Engineer: Which surface of this NIL domain-containing protein from Lactobacillales does the antibody Fv cover?
Target: ALVHNLKDNEVFARLSYVGYTTDEPLIAGLFRDFNVTANILYGNIEILQETPVGSLLVILSGESAQLKAALGTLRDHHVTVELIKGGQSL
Starting Fv: VH: EVQLQQSGAELVKPGASVKLSCTASGFSITSYAIHWVKQRPEQGLEWIGRIDLRNGEIKYDPKFQGKATITADTSSNSAYLQLSSLTSEDTAVYYCSRQWGKNPLDYWGQGTLVTVSA VL: DIQMTQSPSSLSASLGGKVTITCKASQDVDIRLAWYQHKPGKGPRLLIHYEAALRPGIPSRFSGSGSGRDYSFSISNLEPEDIATYYCLQADSGPTFGGGTKLEIK

Structure prediction before any mutation:
């Protein structure tokens, strides 16, 4: 992976979610609502007892205030955000 | 294009009821909460309540319990605010707005003026 | 039950100048603070959400700052179109508006 070369405006994160927590695509909404782009490096979705469980490894790119807002909206929509690299002040 | 279109101005007598509508286009209300907000002349914005269309839950500010009734009709993609037992204190512009999850209210209708006059 | 104390209630400023409006929350609102512009005859317009993030399409002369309970909103390089009433909103626990700030130019 190319995560060792993060730019100042990038954050590498794991996004984890359980179930059907939203009717709209969260990742697509990050650009529409926050000017934050997401590069999905890896994704896995499993069904556990009829409940979807998903995990995405992403690089999020945007201005600092926009990244903070994007992470906030993800958490508000029941996505667990684990910051792997970058984004220490977020 | 996301829009909320509100019904036209109302001139009503004290004691009557009025029902205001808010019709969405460019999105389905079933994925959102629809809020209602009051603004009296020369005063600030005052939250009335909301209906969360994802689960049907309705909440009101205590000041509007018994005054306001919020409903929705998903087949017409519309939300409604009914105000009962109107008094001069109900003269105001009423706005609808949408909320995705816990995000701030991002789109608002143009407002409906309700004037309560004898 | 979060109260938002917005100040000042009115402002007068010159074209090209800068103004700052503050909001103080009675409790920590955990980044869920937004700023709206409201002009007569129109619905409020969301300018800034999540403390400091500008909505796409909003000019960069609008800015927000602060955290926790104490927030500021500024407009630089004032233009005639900025004449409006401005509101903060917390969305953490049932939306609560600040009292508003009426901005006049001159």
């Amino acid at each position: 992976a190319l995560v060792h070369n993060l730019k100042d405006n990038e954050v590498f994160a794991r996004l984890s979610y359980v179930g059907y927590t939203t009717d709209e695509p969260l990742i697509a909404g990050l650009f529409r609502d926050f000017n934050v782009t997401a590069n999905i490096l890896y994704g896995n979705i499993e069904i556990l007892q009829e409940t979807p469980v998903g995990s995405l490894l992403v690089i999020l790119s945007g201005e600092s205030a926009q990244l903070k807002a994007a992470l906030g909206t993800l958490r508000d929509h029941h996505v667990t955000v684990e910051l792997i690299k970058g984004g220490q002040s977020l | 294009e996301v829009q909320l279109q509100q019904s036209g101005a109302e001139l009503v007598k004290p004691g009557a009821s009025v029902k205001l509508s808010c019709t969405a286009s460019g999105f389905s209300i079933t994925s959102y909460a629809i809020h209602w907000v009051k603004q009296r002349p020369e005063q600030g914005l005052e939250w009335i309540g909301r209906i969360d269309l994802r689960n049907g839950e309705i909440k009101y500010d205590p000041k509007f319990q018994g005054k306001a009734t919020i409903t929705a009709d998903t087949s017409s993609n519309s939300a409604y605010l009914q105000l009962s037992s109107l008094t001069s204190e109900d003269t105001a512009v009423y706005y609808c707005s949408r909320q995705w999850g816990k995000n701030p209210l991002d789109y608002w209708g143009q407002g409906t003026l309700v004037t309560v006059s004898a | 039950d979060i109260q938002m104390t917005q100040s000042p209630s009115s402002l007068s400023a010159s074209l090209g100048g800068k103004v700052t409006i503050t909001c103080k929350a009675s409790q920590d609102v955990d980044i869920r603070l937004a700023w709206y512009q409201h002009k007569p005859g129109k619905g409020p317009r969301l300018l800034i959400h999540y403390e400091a993030a500008l909505r796409p399409g909003i000019p960069s002369r609008f800015s927000g700052s602060g955290s926790g309970r104490d927030y500021s909103f500024s407009i630089s390089n004032l233009e005639p179109e900025d004449i409006a009433t401005y509101y903060c909103l917390q969305a953490d626990s049932g939306p609560t508006f600040g009292g508003g700030t009426k901005l006049e130019i001159k």

Analyst: A mostly helical patch, spanning target R32 to F34 and A65 to H77, with loop residues D23 and E24 alongside. Every structure here, and every gain or loss, is a computational estimate rather than a measurement. Numbering is sequential along each chain.

Engineer: What does VL R32->P do in CDR-L1?

Analyst: Computed binding goes down sharply. The arginine forms a salt bridge with target D76, and the variant has no reliable pose. Proline removes the charge and constrains the backbone, and either could matter.

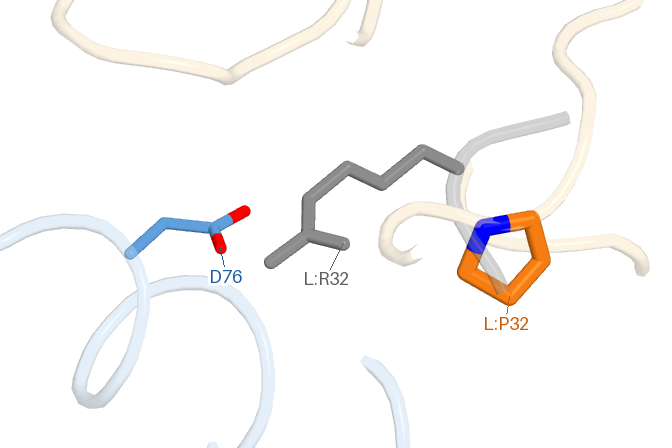
VL R32->P near target D76, overlaid on the earlier pose, with the old side chain gray, the new orange and the target blue. Only one of the repeated predictions is pictured each time, with dashes for its possible hydrogen bonds; some don't hold up in repeat predictions, and the text doesn't count them.

Engineer: And VH W100->Y, in CDR-H3?

Analyst: It is a better predicted binder and becomes the incumbent. Tryptophan rests against target L26 and H77. Tyrosine keeps those, adds P25 and hydrogen-bonds to D23, while VH K102 gains a backbone hydrogen bond with target H77. A ring with a hydroxyl seems to suit this partly polar edge.

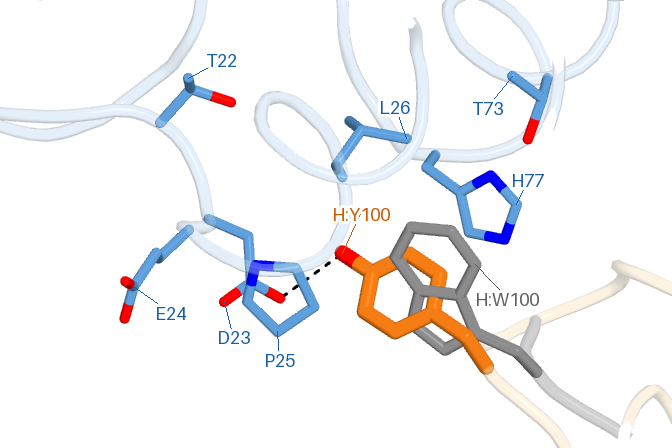
VH W100->Y among target D23, P25, L26 and H77.

Engineer: How about VH Y32->R in CDR-H1 with VL A52->L in CDR-L2?

Analyst: Computed binding goes down steeply. In the incumbent, these residues only graze target R32 and A65, respectively. Such faint contacts don't explain the result, and the variant's placement is uncertain.

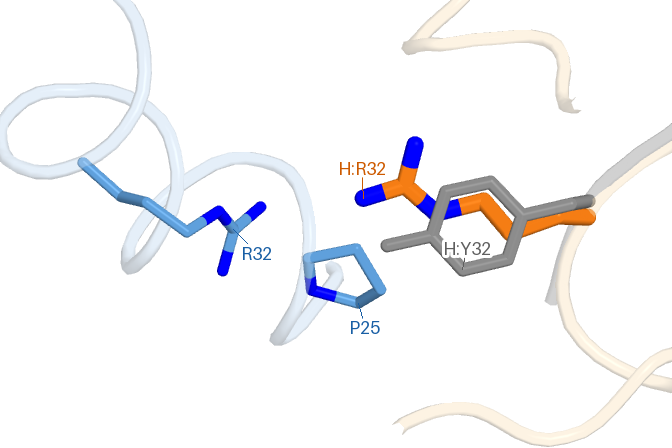
VH Y32->R near target P25 and R32, overlaid on the earlier pose.

Engineer: Suppose VL takes I31->K in CDR-L1, plus E51->W and R55->T in CDR-L2?

Analyst: That makes a much poorer predicted binder, with no dependable pose. VL I31 lies against target K68, VL E51 brushes it, and VL R55 pairs with target D33. Adding positive charge near K68 while removing complementary charges plausibly hurts.

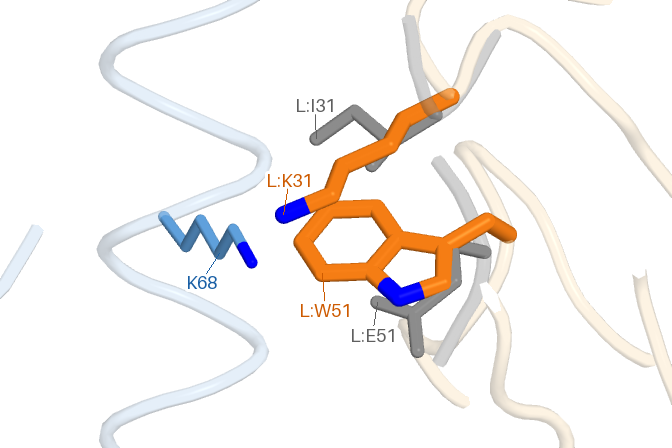
VL E51->W and I31->K around target K68, overlaid on the earlier pose.

Engineer: What about VL L54->M and P56->Y, both in CDR-L2?

Analyst: Computed binding goes down a long way. The leucine's backbone hydrogen-bonds to target Q66, and the proline sits against target D33. No convincing pose emerges; losing proline's rigidity may unsettle the loop.

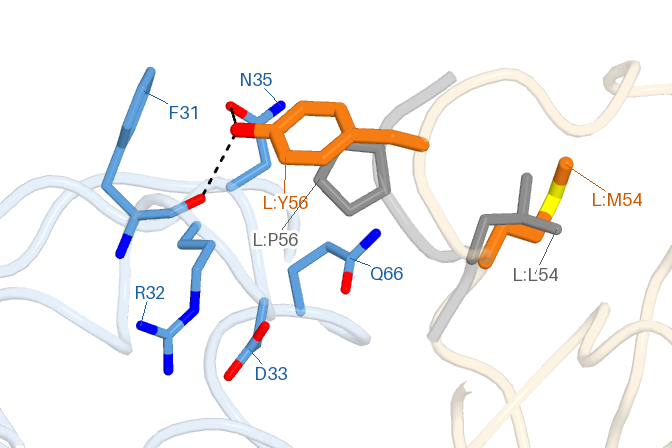
VL P56->Y and L54->M near target D33 and Q66.

Engineer: And VL A53->S alone, in the same loop?

Analyst: It is a far poorer predicted binder, without a trustworthy pose. Alanine nestles against target Q66. Serine adds just a hydroxyl, which suggests this spot has little tolerance for extra size or polarity.

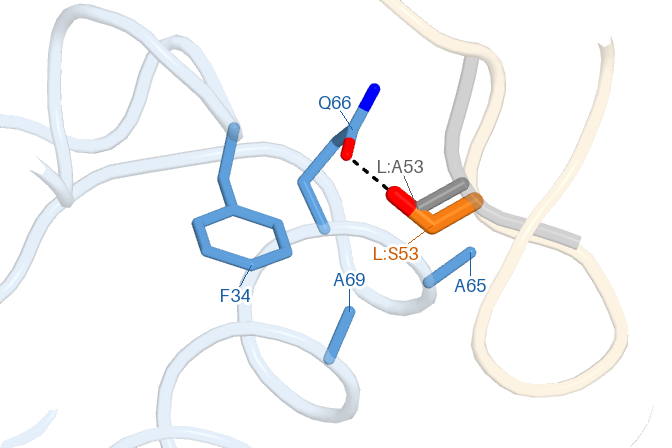
VL A53->S beside target F34, A65, Q66 and A69.

Engineer: What follows from VH R98->L in CDR-H3 with VL L54->K?

Analyst: Computed binding goes down heavily. Neither residue at VH 98 holds a steady target contact, and the VL lysine keeps the backbone bond to target Q66. VL R55 gains a hydrogen bond to target D33's backbone, while VH K102 loses its bond to target H77. These modest changes hardly explain so large a drop.

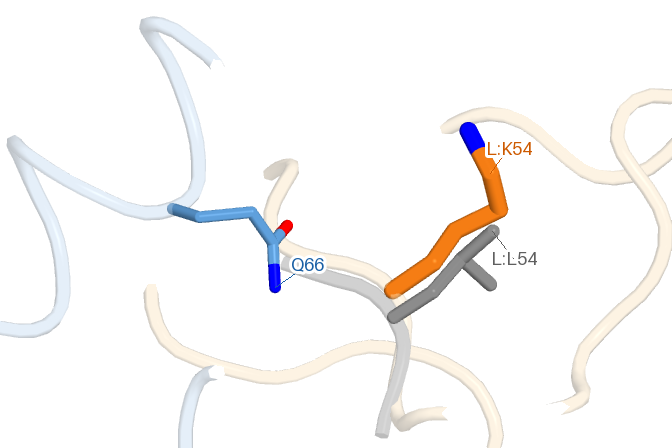
VL L54->K beside target Q66.

Engineer: How do VH Y100->K and N103->S fare in CDR-H3?

Analyst: They give a poorer predicted binder. Lysine keeps only target H77 of the tyrosine's partners. Serine gives up asparagine's hydrogen bond to target T73 and just skims D76. The pose shifts: VL Y50 leaves target F34 and leans on D76, and framework residue VL H49 loses its hydrogen bond to target D33's backbone.

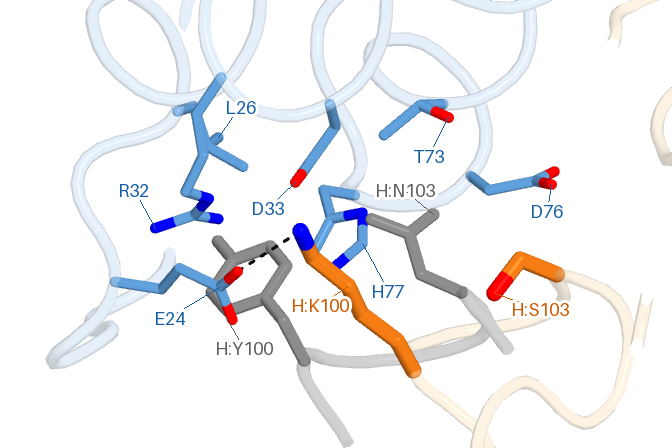
VH Y100->K and N103->S near target L26, T73, D76 and H77.

Engineer: What of VH Y100->G with VL A53->I and R55->N?

Analyst: Computed binding goes down drastically, and the pose is unresolved. Glycine removes the ring spanning target D23 to H77, isoleucine adds bulk by Q66, and asparagine cannot form the salt bridge to D33. Any could contribute.

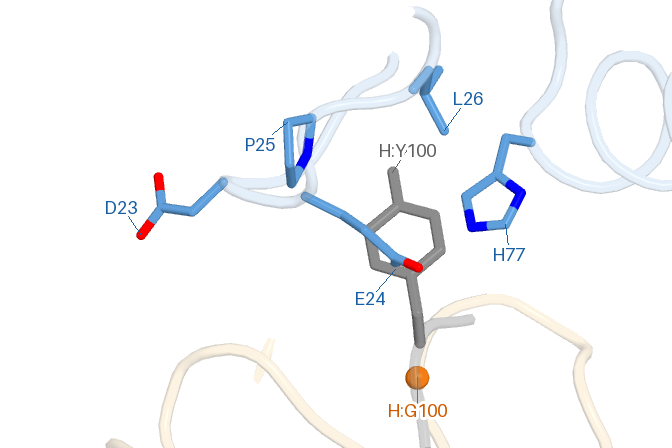
VH Y100->G near target D23, P25, L26 and H77.

Engineer: And a round with VH T30->R in CDR-H1 and VH N103->Y?

Analyst: The result is a poorer predicted binder. Threonine has no stable contact, and arginine scarcely reaches target D23. Tyrosine trades the hydrogen bond to target T73 for a glancing touch on D76. VH Y100 gains target E24, but the links from VH K102 to target H77, VL H49 to D33 and VL Y50 to F34 disappear, probably outweighing it.

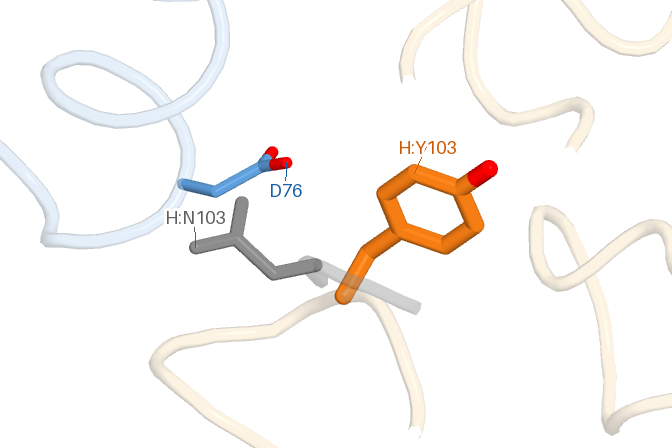
VH N103->Y near target D76, with the old binder overlaid on the new pose.

Engineer: What happens with VL H49->R and, in CDR-L2, VL Y50->I?

Analyst: Computed binding goes down markedly, leaving no credible pose. The histidine touches target D33 and F34. The tyrosine covers target F34, A69, G72 and T73 and hydrogen-bonds to D76. Small helix residues leave room for a flat ring, which isoleucine probably cannot imitate.

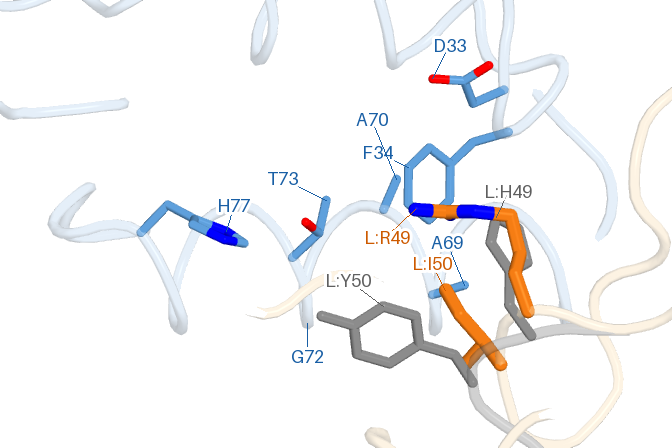
VL Y50->I and H49->R near target D33, F34, A69, G72 and T73, overlaid on the earlier pose.

Engineer: How about VH R98->W with VL R32->H and Y50->F?

Analyst: This is a much poorer predicted binder that cannot be placed reliably. VH R98 has no lasting target contact, but the VL substitutions remove the arginine and hydroxyl that hold target D76, a plausible cause.

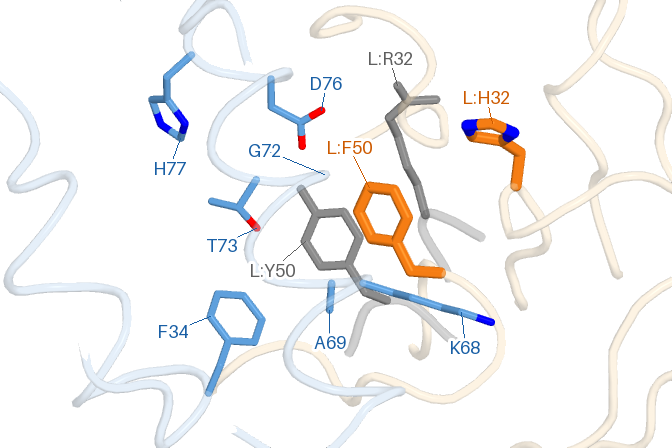
VL Y50->F and R32->H near target F34, G72, T73 and D76.

Engineer: And VL Y50->F paired with VH N103->K?

Analyst: Again computed binding goes down sharply, with no settled pose. The tyrosine's hydroxyl bonds to target D76 and the asparagine's amide to T73. Both groups are gone, so their effects cannot be separated.

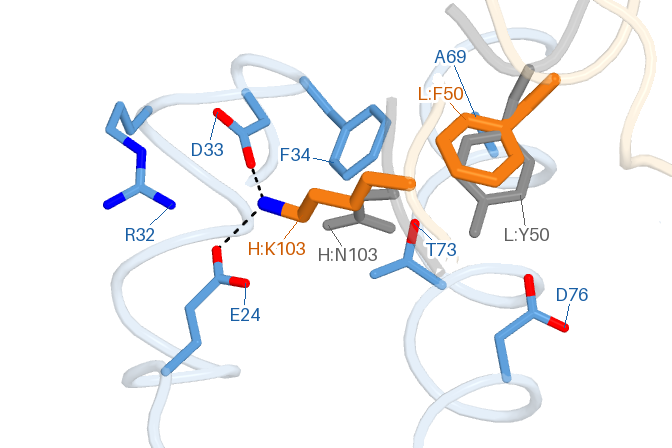
VL Y50->F and VH N103->K near target F34, T73 and D76.

Engineer: What about VH Y100->M and N103->P with VL L54->F?

Analyst: They yield a far poorer predicted binder whose position is unclear. The VH substitutions remove the groups bonding to target D23 and T73, and proline may distort CDR-H3. Phenylalanine adds bulk where the VL backbone meets target Q66.

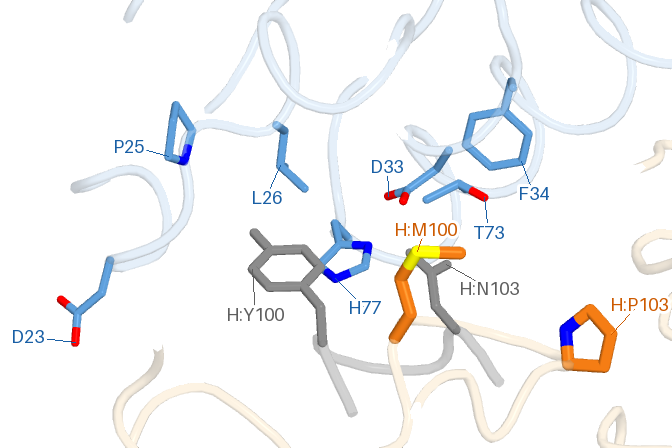
VH Y100->M and N103->P near target D23, L26, T73 and H77.

Engineer: How does VH Y32->F do with VL I31->F?

Analyst: Computed binding goes up, and this variant becomes the incumbent. VH 32 goes from grazing target R32 to resting on E24, which VH Y100 now also touches. VL F31 keeps isoleucine's contact with target K68, perhaps offering a broader surface to lysine's hydrocarbon stem. Either substitution could be responsible.

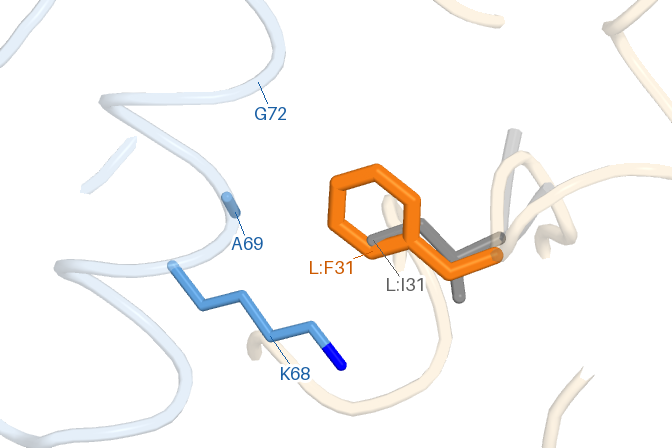
VL I31->F beside target K68, A69 and G72.

Engineer: And VL H49->F with E51->S?

Analyst: That is a much poorer predicted binder, lacking a dependable pose. Phenylalanine cannot replace histidine's hydrogen bond to target D33's backbone, and serine forfeits the salt bridge that glutamate makes with target K68 in the incumbent. Both losses may count.

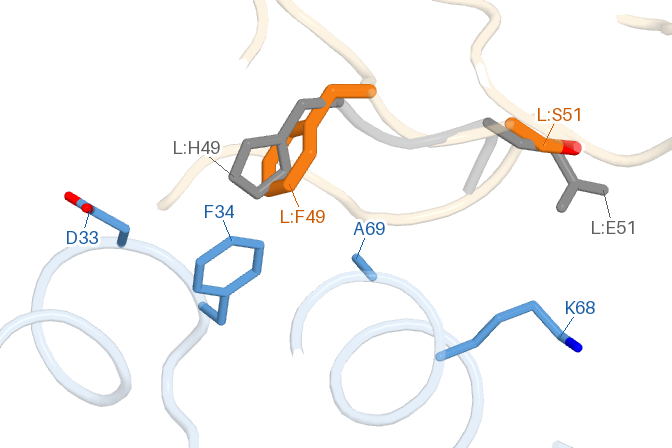
VL H49->F and E51->S near target D33, F34 and K68.

Engineer: What comes of VH F32->R and K102->R with VL A53->S?

Analyst: Computed binding goes down steeply, and no firm pose appears. The original residues touch target E24, D76 and H77, and Q66, respectively. VL A53->S is damaging alone, so this says little about either arginine.

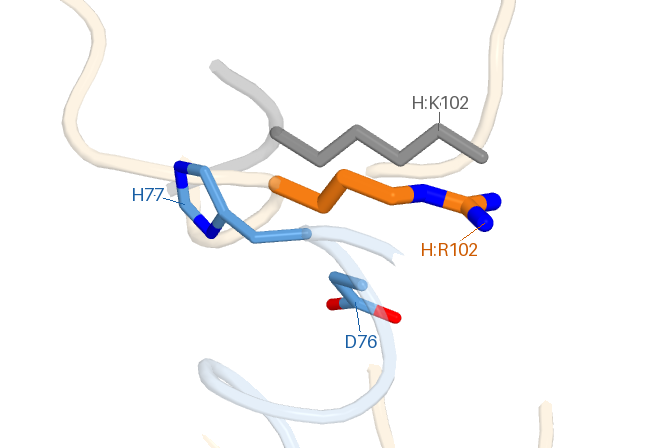
VH K102->R beside target D76 and H77.

Engineer: And VH S31->N and F32->R in CDR-H1, with VH P104->F in CDR-H3?

Analyst: Together they make a better predicted binder, which takes over as incumbent. Asparagine replaces serine's hydrogen bond to target D23 with simple contact. Arginine keeps touching target E24 and adds a salt bridge, despite the like charge of target R32 nearby. VH 104 has no steady contact before or after. VH Y100 leaves target E24 and H77 for F34 and a hydrogen bond to D33, and VH K102 loses its H77 bond. The salt bridge may help, but arginine here also appears in two losing rounds, so its companions probably matter.

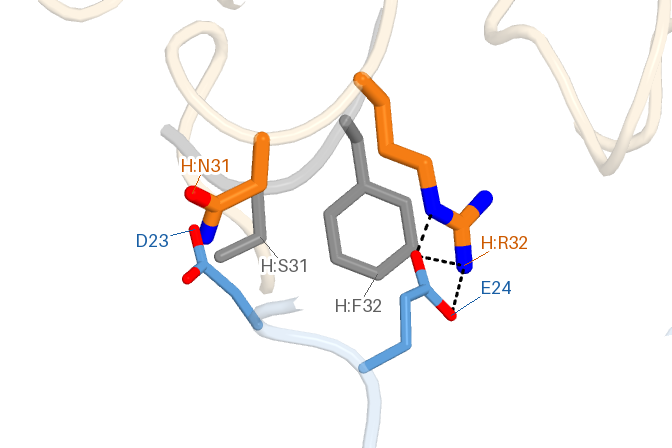
VH F32->R and S31->N beside target D23 and E24.

Engineer: Which design is best overall?

Analyst: That one, a far better predicted binder than the start, with a confidently modelled interface. It carries VH S31->N, Y32->R, W100->Y and P104->F, plus VL I31->F.
Final Fv: VH: EVQLQQSGAELVKPGASVKLSCTASGFSITNRAIHWVKQRPEQGLEWIGRIDLRNGEIKYDPKFQGKATITADTSSNSAYLQLSSLTSEDTAVYYCSRQYGKNFLDYWGQGTLVTVSA VL: DIQMTQSPSSLSASLGGKVTITCKASQDVDFRLAWYQHKPGKGPRLLIHYEAALRPGIPSRFSGSGSGRDYSFSISNLEPEDIATYYCLQADSGPTFGGGTKLEIK

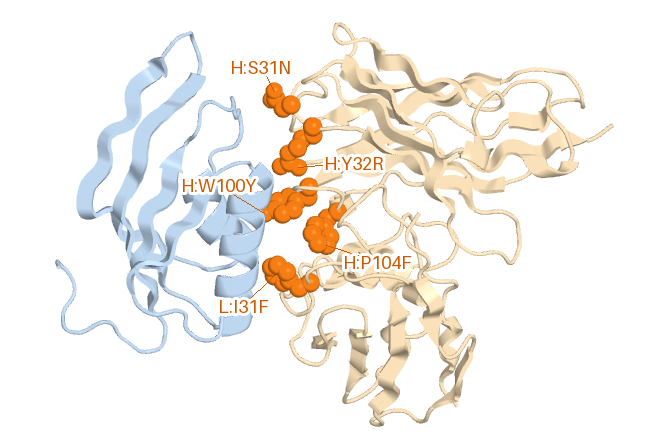
The final complex, target pale blue and binder pale orange, with side chains that differ from the start as orange spheres.

Engineer: So what does this target want from a binder?

Analyst: The predictions favor aromatic rings on the helical patch, with complementary charges around them. VL Y50 covers target F34, A69, G72 and T73 and, with VL R32 and VH K102, holds D76. Target K68 takes a ring at VL 31 and an acid at VL 51. VL H49 and P56 meet target F34 and D33, and the VL L54 backbone bonds to Q66. Tyrosine is favored at VH 100, and arginine at VH 32 can pair with target E24 in a suitable context.

The predictions argue against serine at VL 53 and proline at VL 32. They also discourage stripping the polar partners of target D76, K68 and D33, or replacing VH R98, Y100 or N103, though that evidence comes largely from combined substitutions.